The target is the tRNA threonylcarbamoyladenosine biosynthesis protein TsaE from Candidatus Azambacteria.

Target sequence: MNIIVTKSAEETKIVAKLFAEMLAQEMTAQGAVVVALDGALGAGKTTFAQGFAEGLGVKEKVKSPTFVLMHKHVLKGTSKKSQVKKYKYFYHADCYRLESEKDVSAIGLDEVMQDPENIVLVEWARRIKKAMPKDTIRVKFSYINGQTRKINFN

Starting nanobody, numbered sequentially: QVQLVESGGGLVQAGGSLRLSCAASGRNIGSMTFGWFRQAPGKEREFVAAISARRGSTYYADSVKGRFTISRDNAKNTVYLQMNSLKPEDTAVYYCAAMRKTRYHGVRYVPIYWGQGTQVTVSS

Here is the predicted structure of the unmutated complex.
């Protein structure tokens, strides 16, 4: 059972932060870590994205990039003597306004999703199903009531 | 591959304390994020507390802040929930959960492992 219920925006951010911290522990050589957020407007996707960014150490405020389509955030520091590689960039894309896979290429999202230095969070990924990597981690949001949300980690 | 076994539940009067334990077995337990969840009859399973793998950062639901403490002993692969100042509304089955990144046939995913649960009953 891969379902977590949250009772507030704060709880949703906590779950997202823990999820992001765990995903960022180890970098692999196979493409970006791509996370797809799916669900209706108001179902918790943007709140989750804020907590996710916090879990990666992003300090600036995170807003849905609906109108600019994609935001890039530089992740802190692999300039140490450590041999462990860390992800360098976090991209947050919102595909709500995209109509086809050609739009994906026009904003460079396809290249971003192939780069192993990246963690990529994609809202409304169902708009571009054919462009999404097979290795995409999917998180589905459902509204229950009030501040209560259901988060499914498929 | 990961097994979680909760213990320490029982009947306690309001204002009392209990300590729950979650014994984890399997590989790379120290790298996992752990949490406690609870489910009262007829309700959805809800978040209680979580502890991250590396630094052991802790997080709590608002309803339990200041009363509950999550901790982990990596030498014993055990996660604890110290529950103080218990209230009747804390009555539930408490579940230990663990999460980590893994691969299955080359595809990344994040399984959530659950224990069987332990009953906590708080009487008036």

All structures and binding changes here are computed predictions, not measurements.

Problem: If the starting design acquires Tyr59Leu, which way does predicted binding move?

Solution: Sharply downward. In CDR2, Tyr59 lies against the target's helical Ile14, Lys17 and Leu18. With leucine, the complex cannot be placed reliably, suggesting that this surface needs the broad ring.

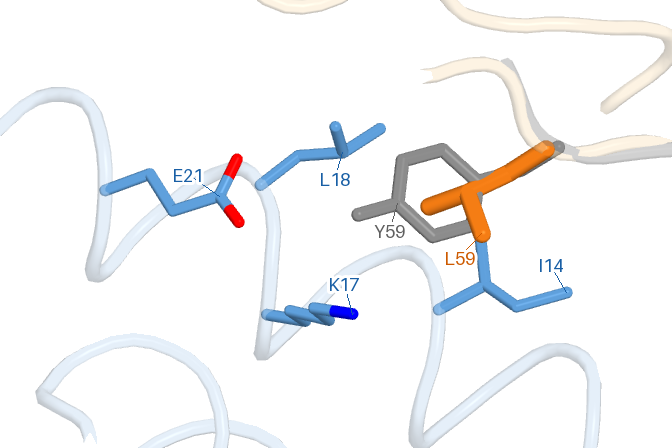
Tyr59Leu beside target Ile14, Lys17 and Leu18, with the old side chain gray, the new one orange and target residues blue. In every panel, a dashed line is a polar contact in that particular model; a bond that most other predictions lack is treated as absent in the text.

Problem: Gain, loss or no change from Val110Tyr?

Solution: A large predicted loss. This CDR3 valine touches target Phe19 and Met22. Tyrosine also reaches Leu23 and Ile137, but binder Ser31 and Lys101 lose their hydrogen bonds to the target. The ring may displace neighboring loops.

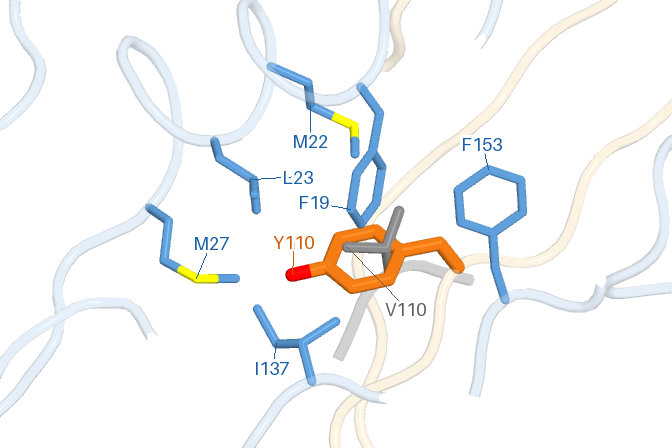
Val110Tyr among target Phe19, Met22, Leu23 and Ile137.

Problem: Would Gly106Asp + Val107Ile + Val110Met beat the working design?

Solution: Probably not; it is predicted to fall short. CDR3 positions 106 and 107 hardly engage the target before or after. Met110 bonds through its backbone to target Asn2 but gives up Met22, and the whole pose shifts. No substitution can be blamed alone.

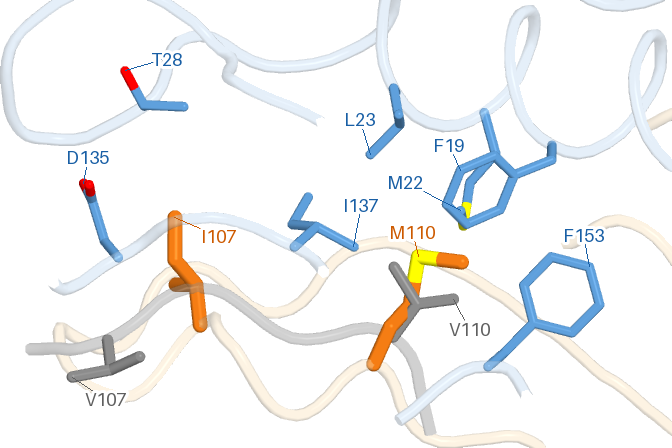
Val110Met and Val107Ile near target Phe19, Met22 and Asp135.

Problem: If I introduce Tyr59Val, does predicted binding go down?

Solution: Yes, steeply. Valine keeps target Ile14 and Leu18 but no longer reaches Lys17. As with leucine, hydrophobic character alone seems a poor replacement for tyrosine's reach.

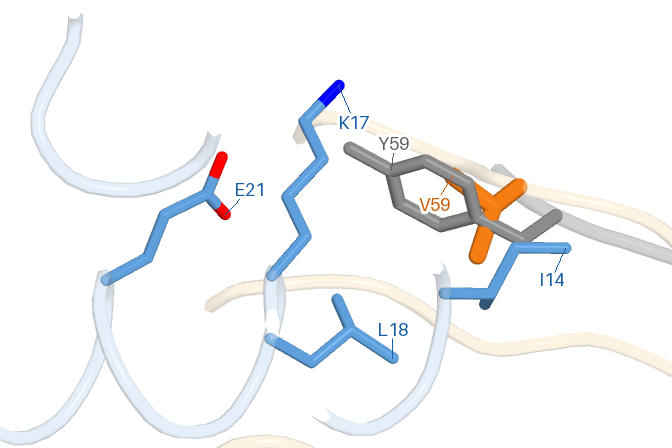
Tyr59Val beside target Ile14, Lys17 and Leu18.

Problem: Suppose the working design acquires Ala53Val. Where does binding go?

Solution: Upward in the model, and this becomes the working design. The CDR2 alanine only grazes target Gln25, whereas valine rests against both Met22 and Gln25, plausibly filling spare room beside the helix. Binder Ser52 also gains a hydrogen bond to target Glu21.

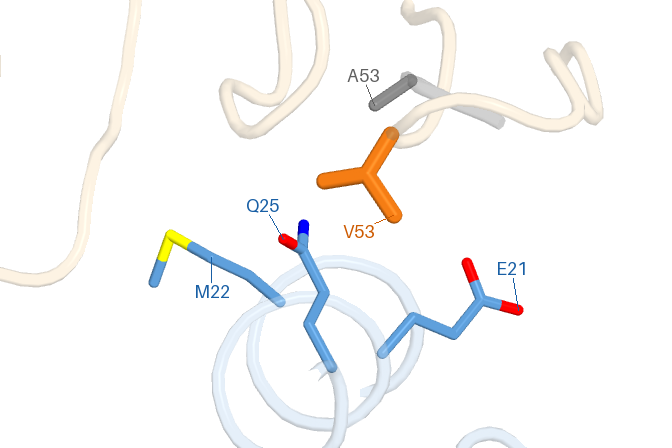
Ala53Val beside target Glu21, Met22 and Gln25.

Problem: Is Ser52Asn + Val110Thr + Ile112Val a gain, a loss or neither?

Solution: A heavy predicted loss, with no dependable pose. The variant alters Ser52's bonding group, makes position 110 more polar beside target Phe19, and shortens CDR3's Ile112, which lies against target Asn2, Ile4 and Phe153. Any of these could matter.

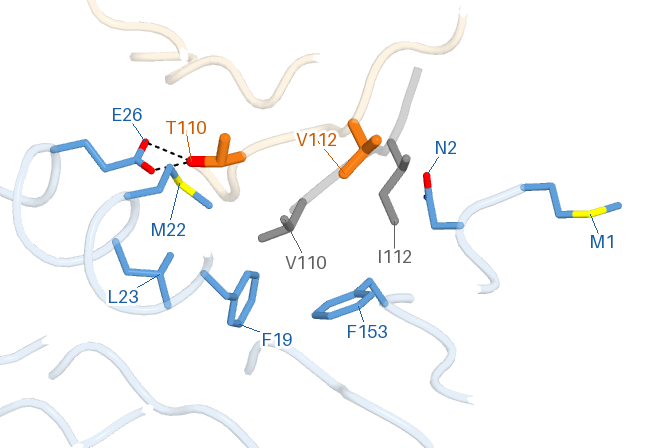
Val110Thr and Ile112Val near target Asn2, Phe19 and Phe153.

Problem: If built, would Ser31Val + Ser52Phe + Tyr109Leu outperform the working design?

Solution: Probably not; predicted binding is far weaker and the pose uncertain. Previously, CDR1's Ser31 bonds through its backbone to target Gln25, and CDR3's Tyr109 touches target Asn154. Phe52 cannot supply serine's bond to target Glu21, though its effect is not isolated.

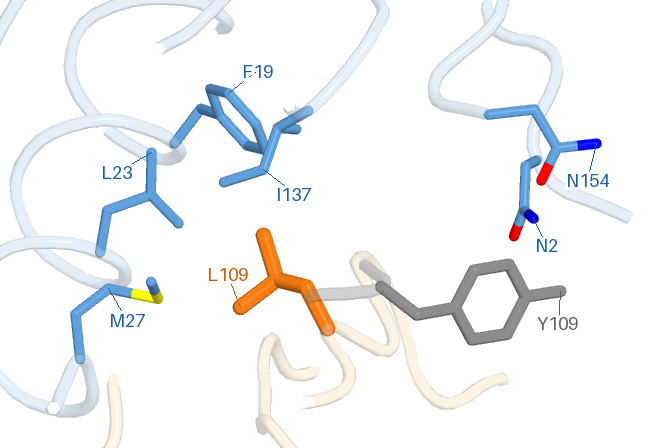
Tyr109Leu near target Asn2 and Asn154.

Problem: Does Arg103Asn lower predicted binding?

Solution: No, it holds steady, and the working design keeps arginine. This CDR3 position retains a hydrogen bond to target Gln30 while losing its salt bridge to Asp135, so that charge pair appears dispensable.

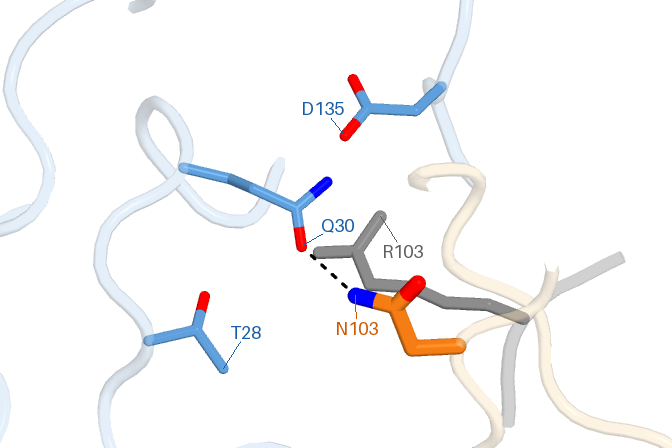
Arg103Asn near target Gln30 and Asp135.

Problem: Which direction would binding take with Ser31Arg?

Solution: Downward, most likely. Arginine preserves the backbone bond to target Gln25 and adds a salt bridge to Glu26. The contacts do not explain the predicted decline.

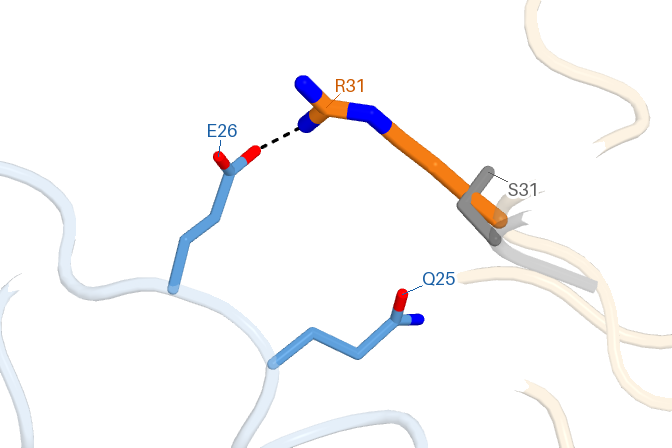
Ser31Arg beside target Gln25 and Glu26.

Problem: Gain, loss or no change from Arg103Gly + Arg108Asp + Ile112Leu?

Solution: A large computed loss. In CDR3, Arg108 lies along target Val33 and Ile137 and pairs with Asp135. Aspartate, short and negative, only brushes the target. Gly103 makes no lasting contact, and Leu112 loses target Ile4 and Phe153, so the damage may be shared.

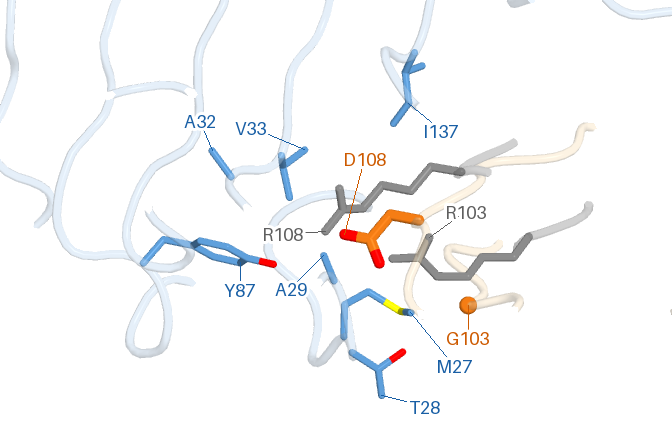
Arg108Asp and Arg103Gly near target Thr28, Val33 and Ile137.

Problem: Would a Ser52Asp + Arg54Tyr + Tyr109Gln variant surpass the working design?

Solution: Probably not; it is expected to bind less well. Asp52 replaces a hydrogen bond with a negative charge close to target Glu21, a plausible source of repulsion. Gln109 lets go of target Asn154, while CDR2 position 54 stays marginal.

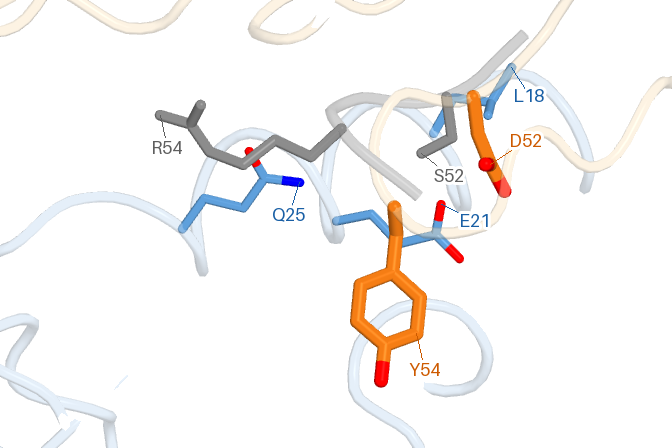
Ser52Asp and Arg54Tyr near target Glu21 and Gln25.

Problem: If I introduce Ile51Leu + Val53Met + Ile112Leu, does binding fall?

Solution: Yes, a long way in the model. CDR2 position 51 still only skims target Leu18. Met53 loses valine's hold on target Met22 and Gln25, and Leu112 loses Phe153. Shape may count for more than hydrophobicity at these two positions.

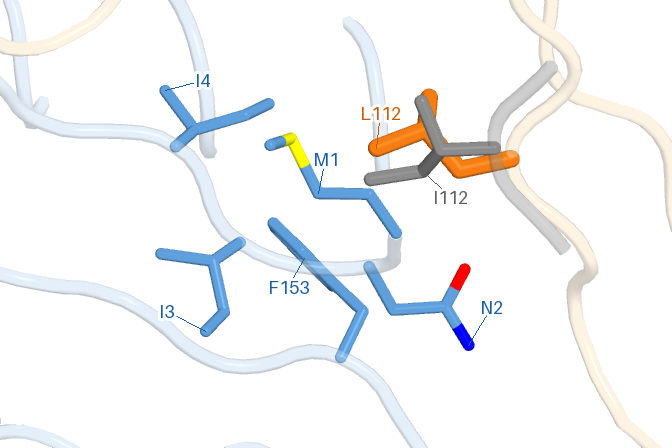
Ile112Leu near target Asn2, Ile4 and Phe153.

Problem: If the working design acquires Thr33Pro + Lys101Leu + Pro111Glu, how does predicted binding move?

Solution: Upward, and all three are carried forward. In CDR1, Pro33 adds target Met22 to threonine's contact with Leu18. In CDR3, Leu101 trades lysine's hydrogen bond to the target Leu23 backbone for contact across Met22, Leu23 and Glu26. Position 111 remains peripheral. Fuller nonpolar coverage of the helix may explain the gain, but credit belongs to the set.

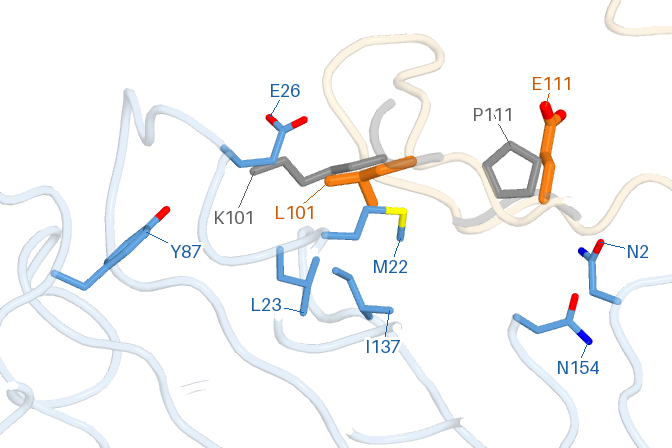
Lys101Leu and Pro111Glu near target Asn2, Met22, Leu23 and Glu26.

Problem: Does Val53Asn + Tyr59Thr + Met99Tyr bring a gain, a loss or no change?

Solution: A severe predicted loss. In CDR3, Tyr99 extends methionine's contacts with target Phe19, Met22 and Phe153 to Ile4 and Leu18. However, Asn53 gives up target Met22 and Gln25, and Thr59 retains only Ile14. Losing the ring at 59 is a likely contributor, given the earlier variants there.

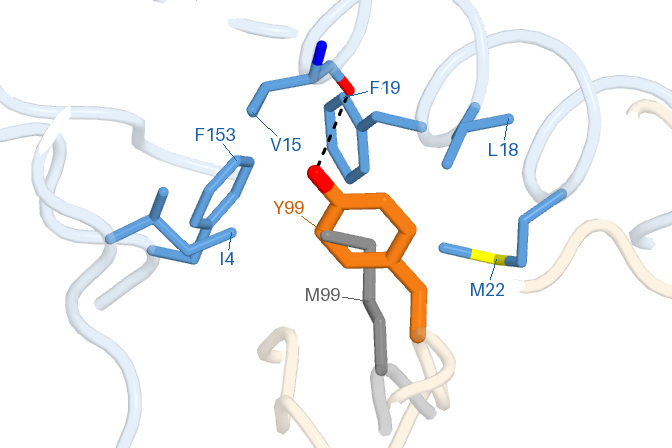
Met99Tyr among target Ile4, Leu18, Phe19, Met22 and Phe153.

Problem: Would Val107Tyr + Arg108Lys + Val110Trp bind better than the working design?

Solution: Probably not; the prediction is weaker. Tyr107 reaches target Lys134, Lys108 keeps the salt bridge to Asp135, and Trp110 extends beyond valine's contacts toward Phe48, Phe52 and Val139. Yet binder Val53 and Met99 lose target Met22. As with Tyr110, bulk may unsettle the surrounding fit, though tryptophan is not tested alone.

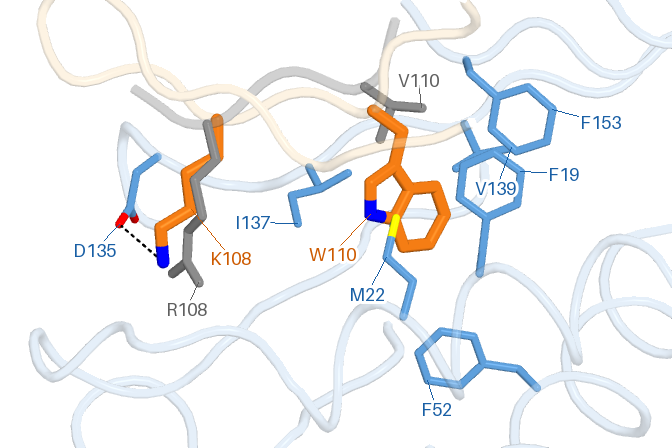
Val110Trp and Arg108Lys near target Phe19, Phe52, Asp135 and Ile137.

Problem: If I introduce Arg108Tyr, does predicted binding drop?

Solution: No, it stays about level, and arginine is retained. Tyrosine forfeits the salt bridge to target Asp135 but keeps Ile137, touches Met27 and hydrogen-bonds to Thr28. These contacts seem to compensate, so positive charge looks optional.

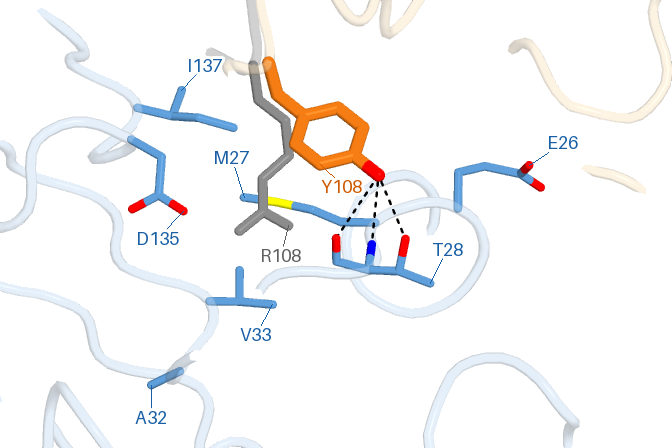
Arg108Tyr near target Met27, Thr28, Asp135 and Ile137.

Problem: With Ser31Arg + Ile51Leu + Ser52Arg, which way would binding move?

Solution: Downward, by the prediction. Arg52 replaces serine's hydrogen bond to target Glu21 with a salt bridge and touches Leu18, while positions 31 and 51 make little contact. The contacts offer no clear cause, although Ser31Arg is also unfavorable alone in an earlier working design.

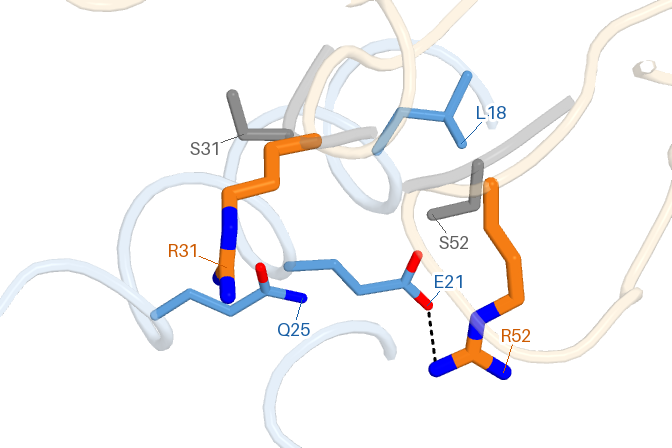
Ser52Arg and Ser31Arg near target Leu18, Glu21 and Gln25.

The best design overall carries Thr33Pro + Ala53Val + Lys101Leu + Pro111Glu. It is predicted to bind far better than the start, with a confidently modelled interface.

Final sequence: QVQLVESGGGLVQAGGSLRLSCAASGRNIGSMPFGWFRQAPGKEREFVAAISVRRGSTYYADSVKGRFTISRDNAKNTVYLQMNSLKPEDTAVYYCAAMRLTRYHGVRYVEIYWGQGTQVTVSS

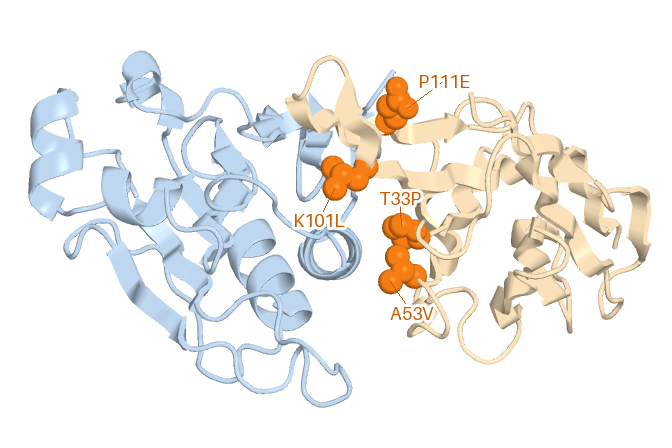
The whole final complex, with the target pale blue, the binder pale orange and side chains that differ from the start as orange spheres.

The predictions favor close, largely nonpolar coverage of the target helix from Ile14 to Gln25. On the binder, that means framework Phe47 beside target Ile14, tyrosine at 59 spanning target Ile14, Lys17 and Leu18, and valine at 53 against target Met22. Binder Pro33, Met99 and Leu101 also gather around target Met22. Compact Val110 and branched Ile112 cover target Phe19, Phe153 and Ile4 and bond through their backbones to Asn2. Small, polar serine appears to suit position 52, opposite target Glu21, while 108 accepts arginine or tyrosine against target Ile137.

The predictions disfavor smaller side chains at 59, arginine at 31 and large rings at 110. Variants placing aspartate at 52 or 108, or leucine at 112, also fare poorly, though only in combination with other substitutions. Added salt bridges or extra contacts are no guarantee of better predicted binding.